Mutating a minibinder against a DUF3310 domain-containing protein

The starting design was an 89-residue minibinder that laid a β-sheet across the helices of its target, a DUF3310 domain-containing protein. Nothing was measured: all structures and effects on binding came from a model.

Target sequence: MNYKFKEKIILDDVMKYIDNTYGGHYAQSQRQSTENIIDQGHGDGFCMGNIMKYTQRYGKKEGKNKADLMKVIHYAVIQLSQDHYKEEERPLGSVMSEKLNNN

Starting binder: MNKYNIEVSIVPGSFLLSSDGLYLLDVELKPKGAPDDYPPAEINLAYDGKSGKFWVFIFEKEAIETFMALPPEVLKEIKAKAKEAIANR

The predicted pose of the binder on its target:
């Protein structure tokens, strides 16, 4: 299929962005924090709230920042995962969140 | 970054209250007296006022390192400024 808006190229780049988000020094902590906030009943508020937040930021903080749109897409994927592609998962802690909360 | 001389600020326009009562807001950290174009460390927060629990999301390696090196007094200031912003909105 010929994609006039470069949908395949863009979606491939979104996957690379998501892979980088999970590939860093504390990447497991961020994934675990996301799993934990969802497991505590904030899945809809967290995902839909962040979609709204990064949409509102786009064009304001540091201009038209591509990373803000990448985050919007990523949170939409997580919302789809919760509502339409759910599988069994275990709650996990987050090092960064625990550091802030315990101080 | 000087871990004891940190300016903590809430990012203007980053505040959102979700439909299920979760506060979303962003924090910037930079050395006090740094020039205006100094790149701050960005910290993305989620806060549940009922449980008092924070979640922390940081997407830049340097910002993660900065955050993990912060002393307790700066961590307390981050929480206090986040709660102040929530109370004053």
């Amino acid at each position: 299929m010929n994609y006039k808006f470069k949908e395949k190229i863009i979606l491939d780049d979104v996957m690379k962005y998501i892979d980088n988000t999970y590939g860093g020094h504390y990447a497991q902590s961020q994934r675990q924090s996301t799993e934990n906030i969802i497991d505590q009943g904030h899945g809809d508020g967290f995902c839909m709230g962040n979609i709204m937040k990064y949409t509102q930021r786009y064009g304001k903080k540091e201009g038209k920042n591509k990373a803000d749109l990448m985050k919007v897409i990523h949170y939409a994927v997580i919302q789809l995962s919760q509502d339409h592609y759910k599988e069994e998962e275990r709650p996990l802690g987050s090092v960064m969140s625990e550091k802030l909360n315990n101080n | 970054m000087n871990k004891y001389n940190i300016e903590v600020s809430i990012v203007p326009g980053s505040f959102l209250l979700s439909s299920d009562g979760l506060y979303l807001l962003d924090v910037e950290l930079k050395p006090k007296g740094a020039p205006d174009d100094y790149p701050p460390a960005e910290i993305n927060l989620a806060y549940d006022g009922k449980s008092g629990k924070f979640w922390v999301f940081i997407f830049e390696k340097e910002a993660i390192e900065t955050f993990m090196a912060l002393p307790p007094e700066v961590l307390k200031e981050i929480k206090a400024k986040a709660k102040e912003a929530i109370a004053n909105r």

The binder's Leu16, Leu22, Leu24, Trp55 and Phe57 covered a largely uncharged target surface that included Ile37, Phe46, Gly49 and Met52. Beside it, the binder's Asp26, Glu28 and Glu42 faced the target's basic Lys53, Arg57 and Lys61. The binder's last strand, following loop and helix also met the target's tail, from Met96 to Asn103. Each step mutated the baseline, the best binder so far.

Step 1. In S18L/F57T, the binder's Ser18 had rested on target Gly45, and its Phe57 on target Ser33, Thr34 and Phe46. The variant was predicted to lose much of its affinity. It could not be placed reliably on the target. Leucine may have crowded the helix at Gly45, or threonine may have left the aromatic ring's space unfilled.

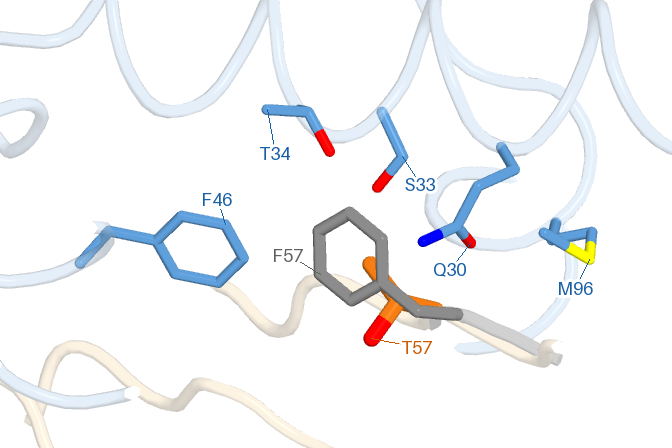
F57T near target Ser33, Thr34 and Phe46, with the old side chain gray, the new one orange and target residues blue. In every panel, a dashed line is a polar contact in that particular model; the description keeps to bonds found in a majority of the models.

Step 2. D20V/L45Y/K79Y replaced an aspartate hydrogen-bonded to target His42, a leucine grazing target Leu100 and a lysine bonded to the tail's backbone. Given these mutations, the model expected greatly diminished binding. No dependable pose emerged. Valine cannot reproduce aspartate's side-chain hydrogen bond, but either bulky tyrosine could also have been responsible.

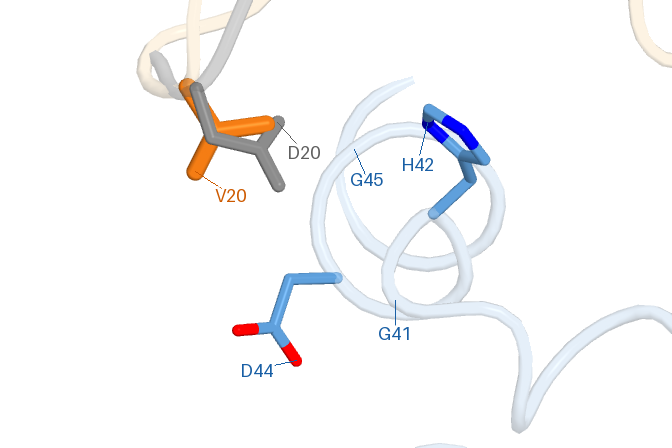
D20V near target Gly41, His42, Asp44 and Gly45.

Step 3. S18A/L22R/I64G altered the serine on target Gly45, the leucine against target Ile37, His42 and Phe46, and the isoleucine on target Tyr26 and Met96. Predicted binding trailed that of the baseline. The pose was uncertain, though placing arginine's charge against a mostly hydrophobic patch was a plausible cost.

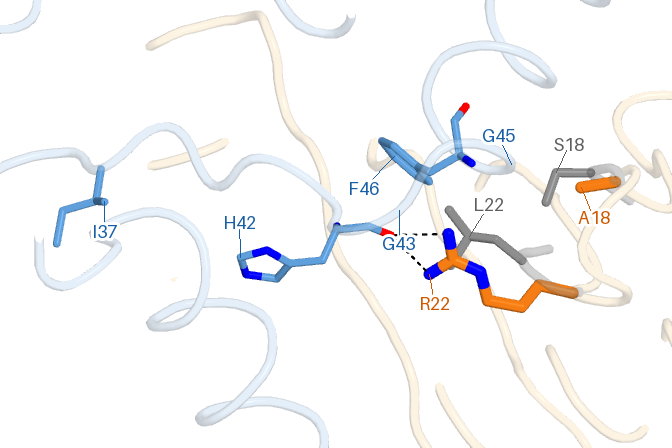
L22R and S18A near target Ile37, His42, Gly45 and Phe46.

Step 4. In V11I/G13D/E28D/I64A, the binder's Val11 had packed on target Lys61, and its Glu28 had formed a salt bridge with that lysine. Gly13 had no steady partner, while Ile64 touched target Tyr26 and Met96. The modelled complex bound more tightly and became the baseline. Ile11 and Asp28 kept their predecessors' contacts, Asp13 reached target Lys60, and Ala64 retained only Tyr26. The binder's Asp26 also packed against target Lys53. An extra acid beside a basic loop may have helped, although no mutation was tested alone.

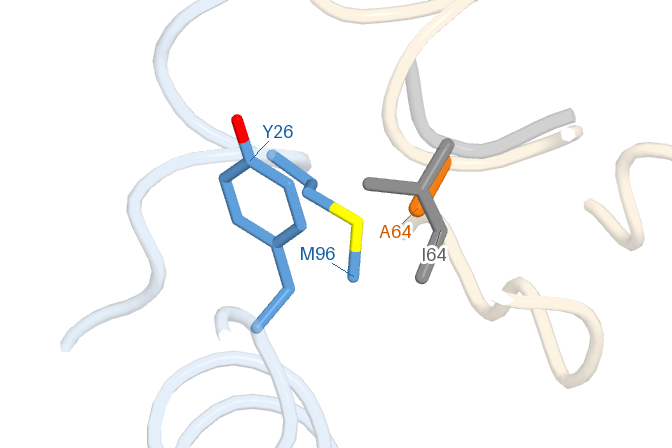
I64A near target Tyr26 and Met96.

Step 5. D20E/K79N lengthened the acid bonded to target His42 and replaced the lysine holding target Leu100 and Asn103. Where these mutations were made, predicted affinity was roughly preserved, and the baseline stayed. Glu20 bonded to the backbone of target Gly45 but approached the like-charged target Asp44. Asn79 had no steady contact, and the binder's Asp13 left target Lys60. The lysine's hold on the tail therefore seemed dispensable, unless gains and losses had cancelled.

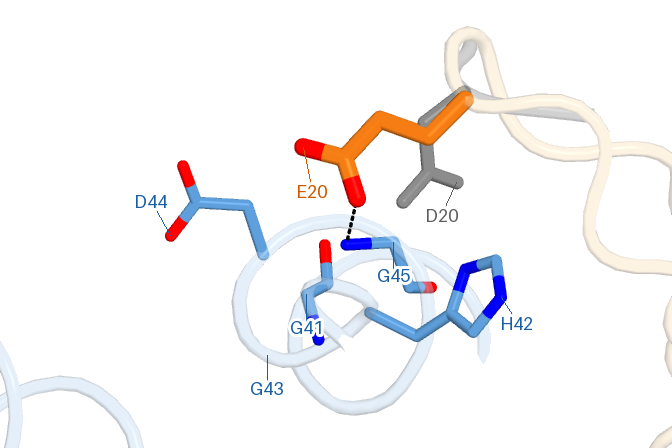
D20E near target His42, Asp44 and Gly45.

Step 6. I11L/D26E/F67L/K76R changed the isoleucine on target Lys61, the aspartate bridging target Lys53 and Arg57, a phenylalanine packed on the tail and a lysine brushing its end. The variant was predicted to lose affinity. With no trustworthy pose, the cause remained unclear. Every replacement kept its chemical class, suggesting that length or shape mattered somewhere among them.

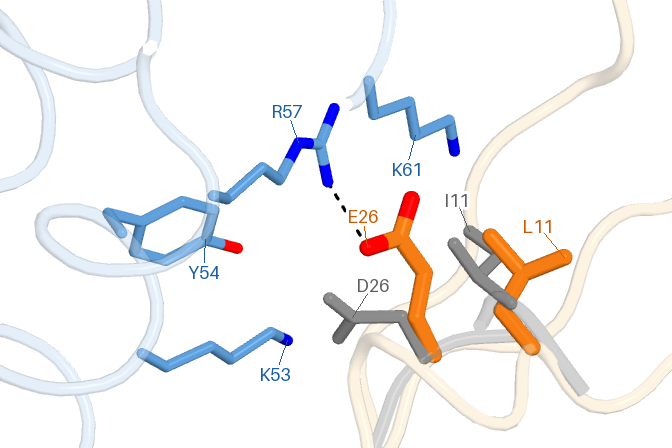
D26E and I11L near target Lys53, Tyr54, Arg57 and Lys61.

Step 7. In F54W/F59E/L70V, the binder's Phe54 had touched target Leu100 and Asn101, its Phe59 had packed on target Thr21, Gln30 and Lys71, and its Leu70 had grazed target Lys99. The model expected improved binding, and this variant became the baseline. Glu59 formed a salt bridge with target Lys71 and a hydrogen bond with target Tyr17, so an acid plausibly suited this polar spot better than a ring. Credit could not be separated, however. Trp54 added packing on target Asn101, while the backbones of the binder's Val70 and Phe15 bonded to target Lys99 and Gln56, respectively.

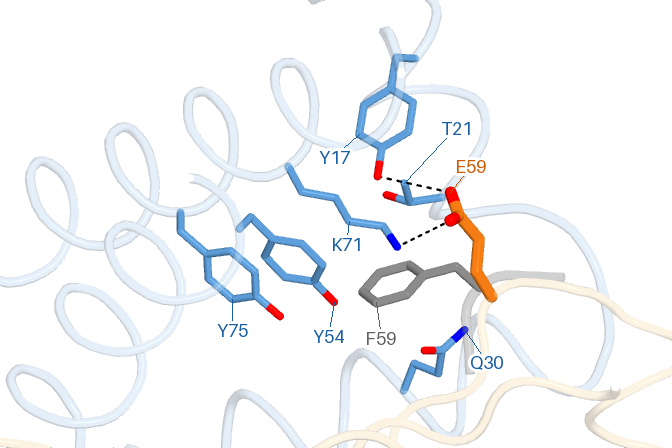
F59E near target Tyr17, Thr21, Gln30 and Lys71.

Step 8. D20L/L24E/N44E/F57G removed hydrogen bonds to target His42 and Tyr54, the leucine over target Gly49 and Asn50, and the ring against target Phe46. Predicted binding fell far behind the baseline, and no reliable pose was found. Putting a charge in place of binder Leu24 while deleting the Phe57 side chain probably disrupted the hydrophobic center.

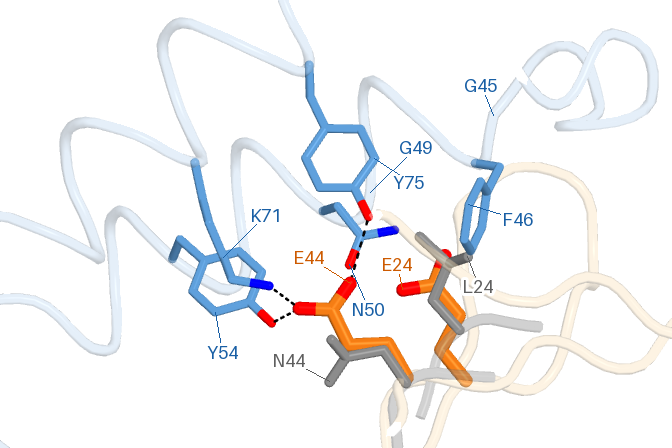
L24E and N44E near target Phe46, Gly49, Asn50 and Tyr54.

Step 9. In I11E/F15L/W55H/V70Y, the binder's Ile11 had touched target Lys61, and its Phe15 and Val70 had made backbone bonds to target Gln56 and Lys99. Its Trp55 had bonded to target Asn36 and packed on Ile37, Gln40 and His42. The modelled complex bound far less tightly. His55 kept only Ile37, the other new residues had no steady partners, and the binder's Leu22 lost target Ile37. The smaller ring probably could not span tryptophan's site, though the other losses may have contributed.

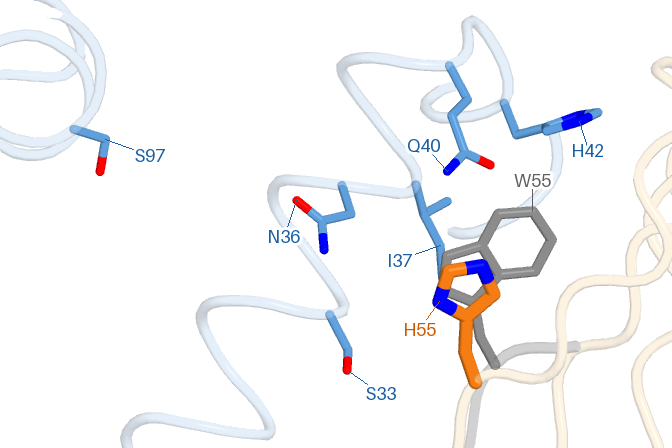
W55H near target Asn36, Ile37, Gln40 and His42.

Step 10. E42S/F57D replaced the glutamate bridging target Arg57 and Lys61 and the phenylalanine on target Ser33, Thr34 and Phe46. With these mutations, predicted affinity slipped sharply, leaving no credible pose. Serine gave up the salt bridges, and aspartate put a charge where a nonpolar ring had fitted. Either could have been costly.

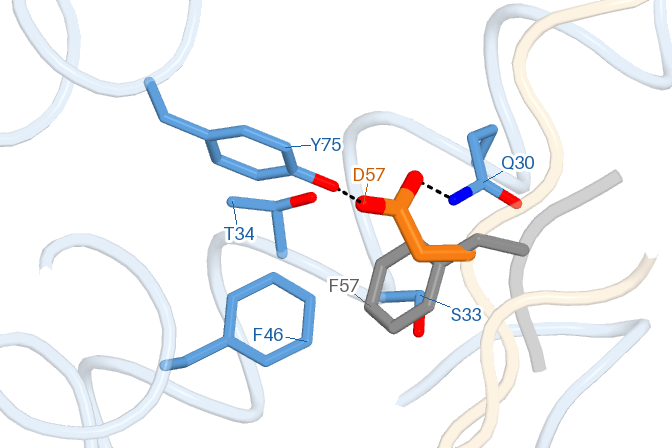
F57D near target Gln30, Ser33, Thr34 and Phe46.

Step 11. W55A/A64I truncated the tryptophan spanning target Asn36, Ile37, Gln40 and His42, and restored isoleucine where alanine touched target Tyr26. The variant was predicted to lose a great deal of affinity. Ala55 reached only Ile37, which the binder's Leu22 again lost, and added packing by neighboring residues apparently did not compensate. Since Ile64 still met Tyr26, the missing tryptophan was the likelier cause.

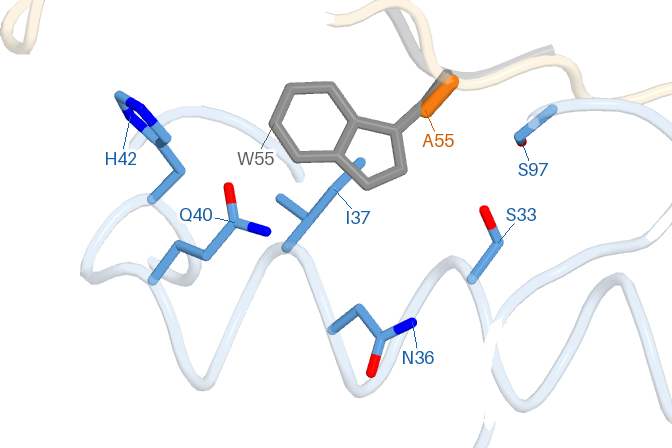
W55A near target Asn36, Ile37, Gln40 and His42.

Step 12. K53S/E62G changed the binder's Lys53, which only skimmed target Asn36, Gln40 and Asn101, and its Glu62, which had no steady partner. The model expected improved binding, making this the new baseline. Neither new residue held the target, but the pose shifted. The binder's Ala46, Phe57 and Ile58 gained packing on target Phe46, Gln30 and Tyr26, respectively. Hydrogen bonds to target Tyr54 and Tyr17 disappeared, as did packing by binder Ala64. The benefit seemed indirect, perhaps because smaller side chains let the sheet settle differently.

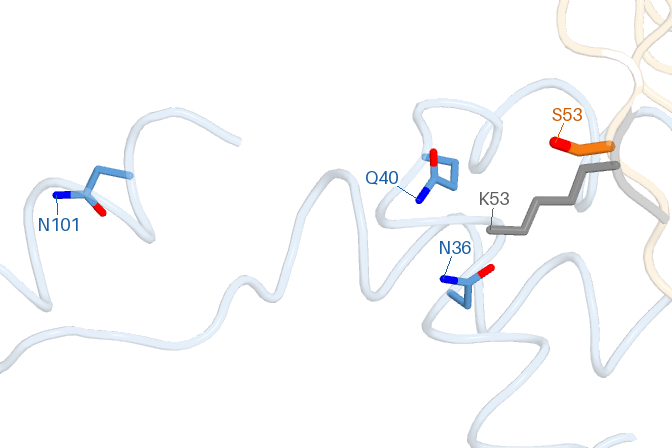
K53S near target Asn36, Gln40 and Asn101.

Step 13. N44V/M68V replaced an asparagine that now only brushed target Lys53, Tyr54 and Arg57, and a methionine packed on target Tyr26. Predicted binding trailed the baseline by a wide margin. Val44 made only glancing contacts, Val68 scarcely reached Tyr26, and the binder's Phe15 lost its bond to target Gln56. Valine may have been too nonpolar at 44 or too short at 68, but these modest changes did not fully explain the drop.

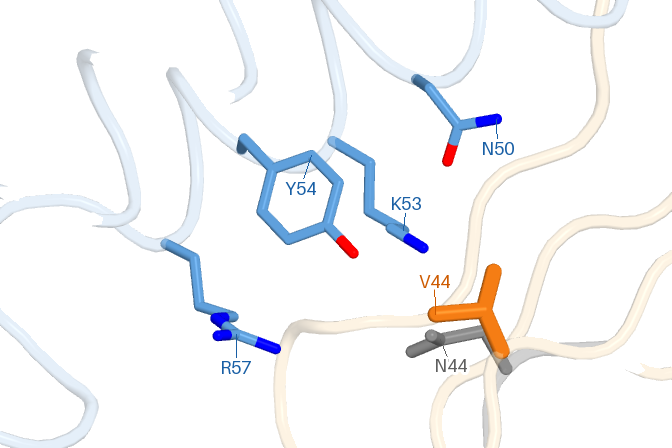
N44V near target Asn50, Lys53, Tyr54 and Arg57.

Step 14. I11Q/D48Y/W55Y changed the isoleucine on target Lys61, an aspartate hydrogen-bonded to target His42, and the tryptophan reaching from target Asn36 to His42. The modelled complex bound much less tightly. Gln11 added a hydrogen bond to Lys61, but Tyr48 merely packed on His42 and Tyr55 kept only target Ile37. The binder's backbone bonds to target Gln56 also vanished. Aromatic character alone appeared insufficient at 55, although the lost aspartate confounded the comparison.

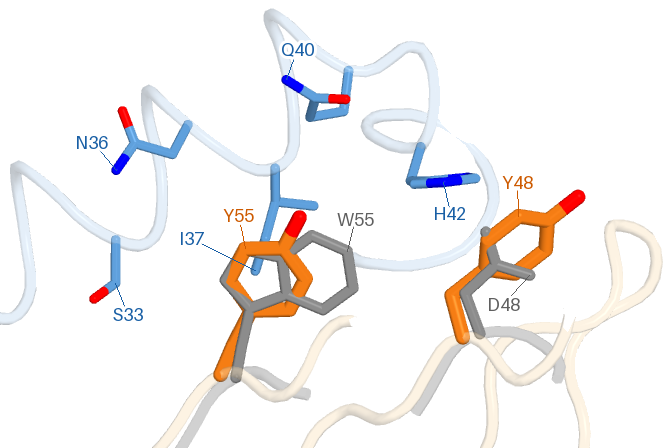
W55Y and D48Y near target Asn36, Ile37, Gln40 and His42.

Step 15. I11F/D26N/W55V/E60D altered the isoleucine on target Lys61, the acid bridging target Lys53 and Arg57, and the tryptophan over target Ile37. It also shortened binder Glu60, which lay along target Gly24, His25 and Tyr26 and bonded to their stretch of backbone. Here, predicted affinity slipped steeply. In a shifted pose, Phe11 touched target Lys60 and Lys61, Asn26 traded salt bridges for hydrogen bonds, Val55 met just target Ser33 and Ile37, and Asp60 had no steady contact. Lost charge and lost reach probably both mattered.

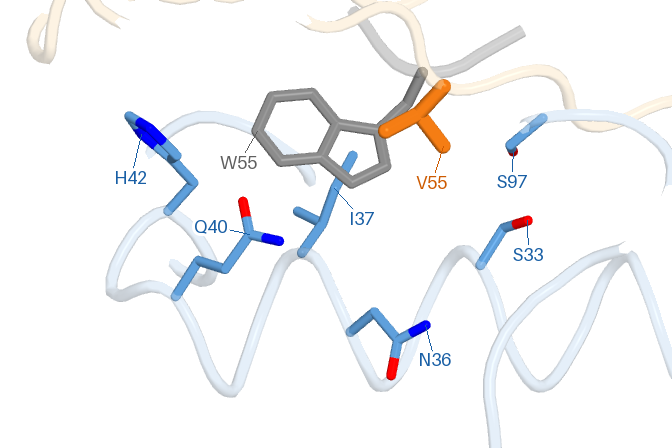
W55V near target Ser33, Asn36, Ile37 and His42.

Step 16. In S14G/S19G/L22F/D28E, the binder's Ser14 had grazed target Lys53 and Arg57, and its Ser19 had no steady partner. Leu22 had packed on target Ile37, His42 and Phe46, and Asp28 had bridged target Lys61. The variant was predicted to lose affinity. Phe22 kept leucine's partners, but the pose moved, the glycines made no steady contact, and Glu28 barely reached Lys61. The binder's 13–15 loop released target Gln56 and Lys60. Glutamate at 28 had formed the bridge in the starting design, so the larger ring or looser loops may have displaced it.

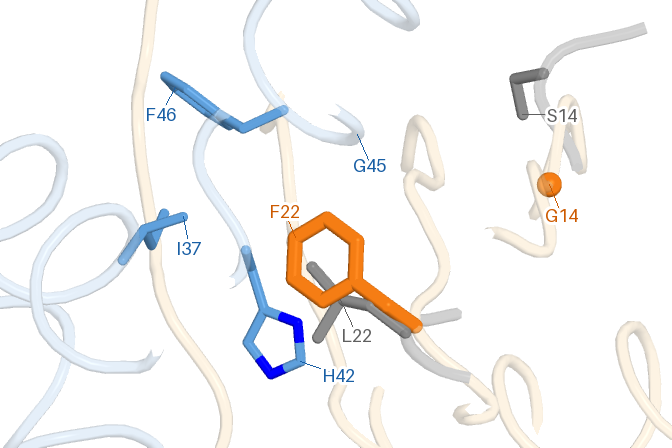
L22F and S14G, with the old binder overlaid on the new pose and target Ile37, His42, Gly45 and Phe46 drawn.

Step 17. D13H/A64L replaced the aspartate that packed on target Lys60 and made a backbone bond to target Gln56, and the alanine whose backbone bonded to target Tyr26. The model expected essentially unaltered binding, so the baseline stayed. His13 kept aspartate's contacts, Leu64 only brushed Tyr26, and the binder's Lys61 no longer sat near the like-charged target Arg57. Negative charge at 13 thus appeared inessential, which tempered the charge explanation for step 4.

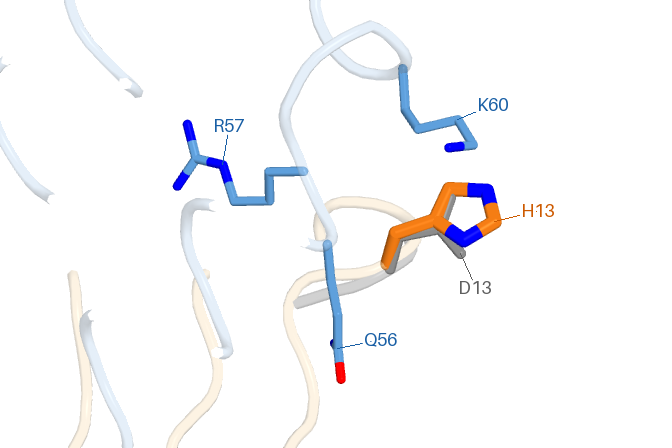
D13H near target Gln56, Arg57 and Lys60.

Step 18. S14P/W55V changed the serine skimming target Lys53 and Arg57 and the tryptophan contacting target Asn36, Ile37, Gln40 and His42. Predicted binding lagged far behind the baseline, and the pose could not be trusted. Proline may have distorted the loop, but the result matched every other variant lacking binder Trp55.

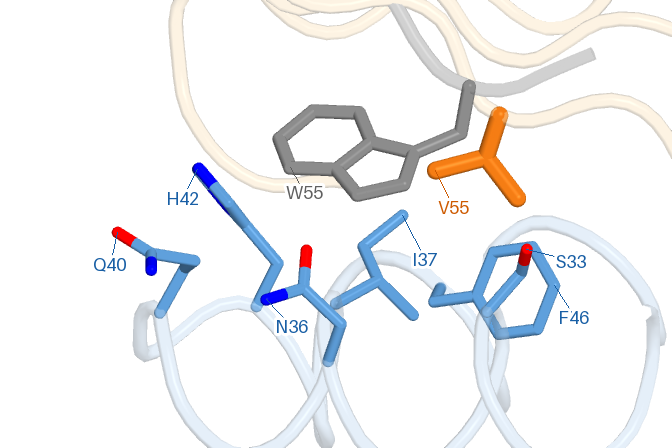
W55V, with the variant overlaid on the earlier pose near target Asn36, Ile37, Gln40 and His42.

The best design was the baseline from step 12, carrying V11I/G13D/E28D/F54W/K53S/F59E/E62G/I64A/L70V. It was predicted to bind far better than the start, with a confidently modelled interface that no longer included steady contacts with the target's tail.

Final binder: MNKYNIEVSIIPDSFLLSSDGLYLLDVDLKPKGAPDDYPPAEINLAYDGKSGSWWVFIEEKGAAETFMAVPPEVLKEIKAKAKEAIANR

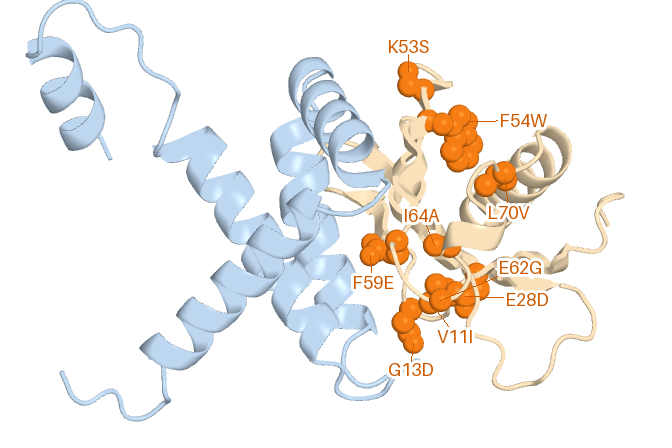
The final complex, with the target pale blue, the binder pale orange and side chains that differ from the start as orange spheres.

Because mutations always came in groups, what this target wants had to be inferred. The predictions favored a hydrophobic center, with binder Trp55 covering target Ile37, Gln40 and His42 while bonding to Asn36, and binder Phe57 against target Phe46. Leucines at binder positions 22 and 24 and a small residue at 18 completed the fit over the helix bearing target Gly45 and Gly49.

Around that center, they favored acids: binder Asp26, Asp28 and Glu42 facing target Lys53, Arg57 and Lys61, and binder Glu59 facing target Lys71. Binder Asp20 and Asp48 supplied hydrogen bonds to target His42, while binder Glu60 and Met68 were long enough to reach target Tyr26. Binder positions 13, 64 and 79 seemed more tolerant, and small residues at 53 and 62 were favored as a pair.

The predictions argued against shrinking binder Trp55 or Phe57, putting charge into the hydrophobic center, removing the surrounding acids, or assuming that a chemically similar side chain would keep the same contacts.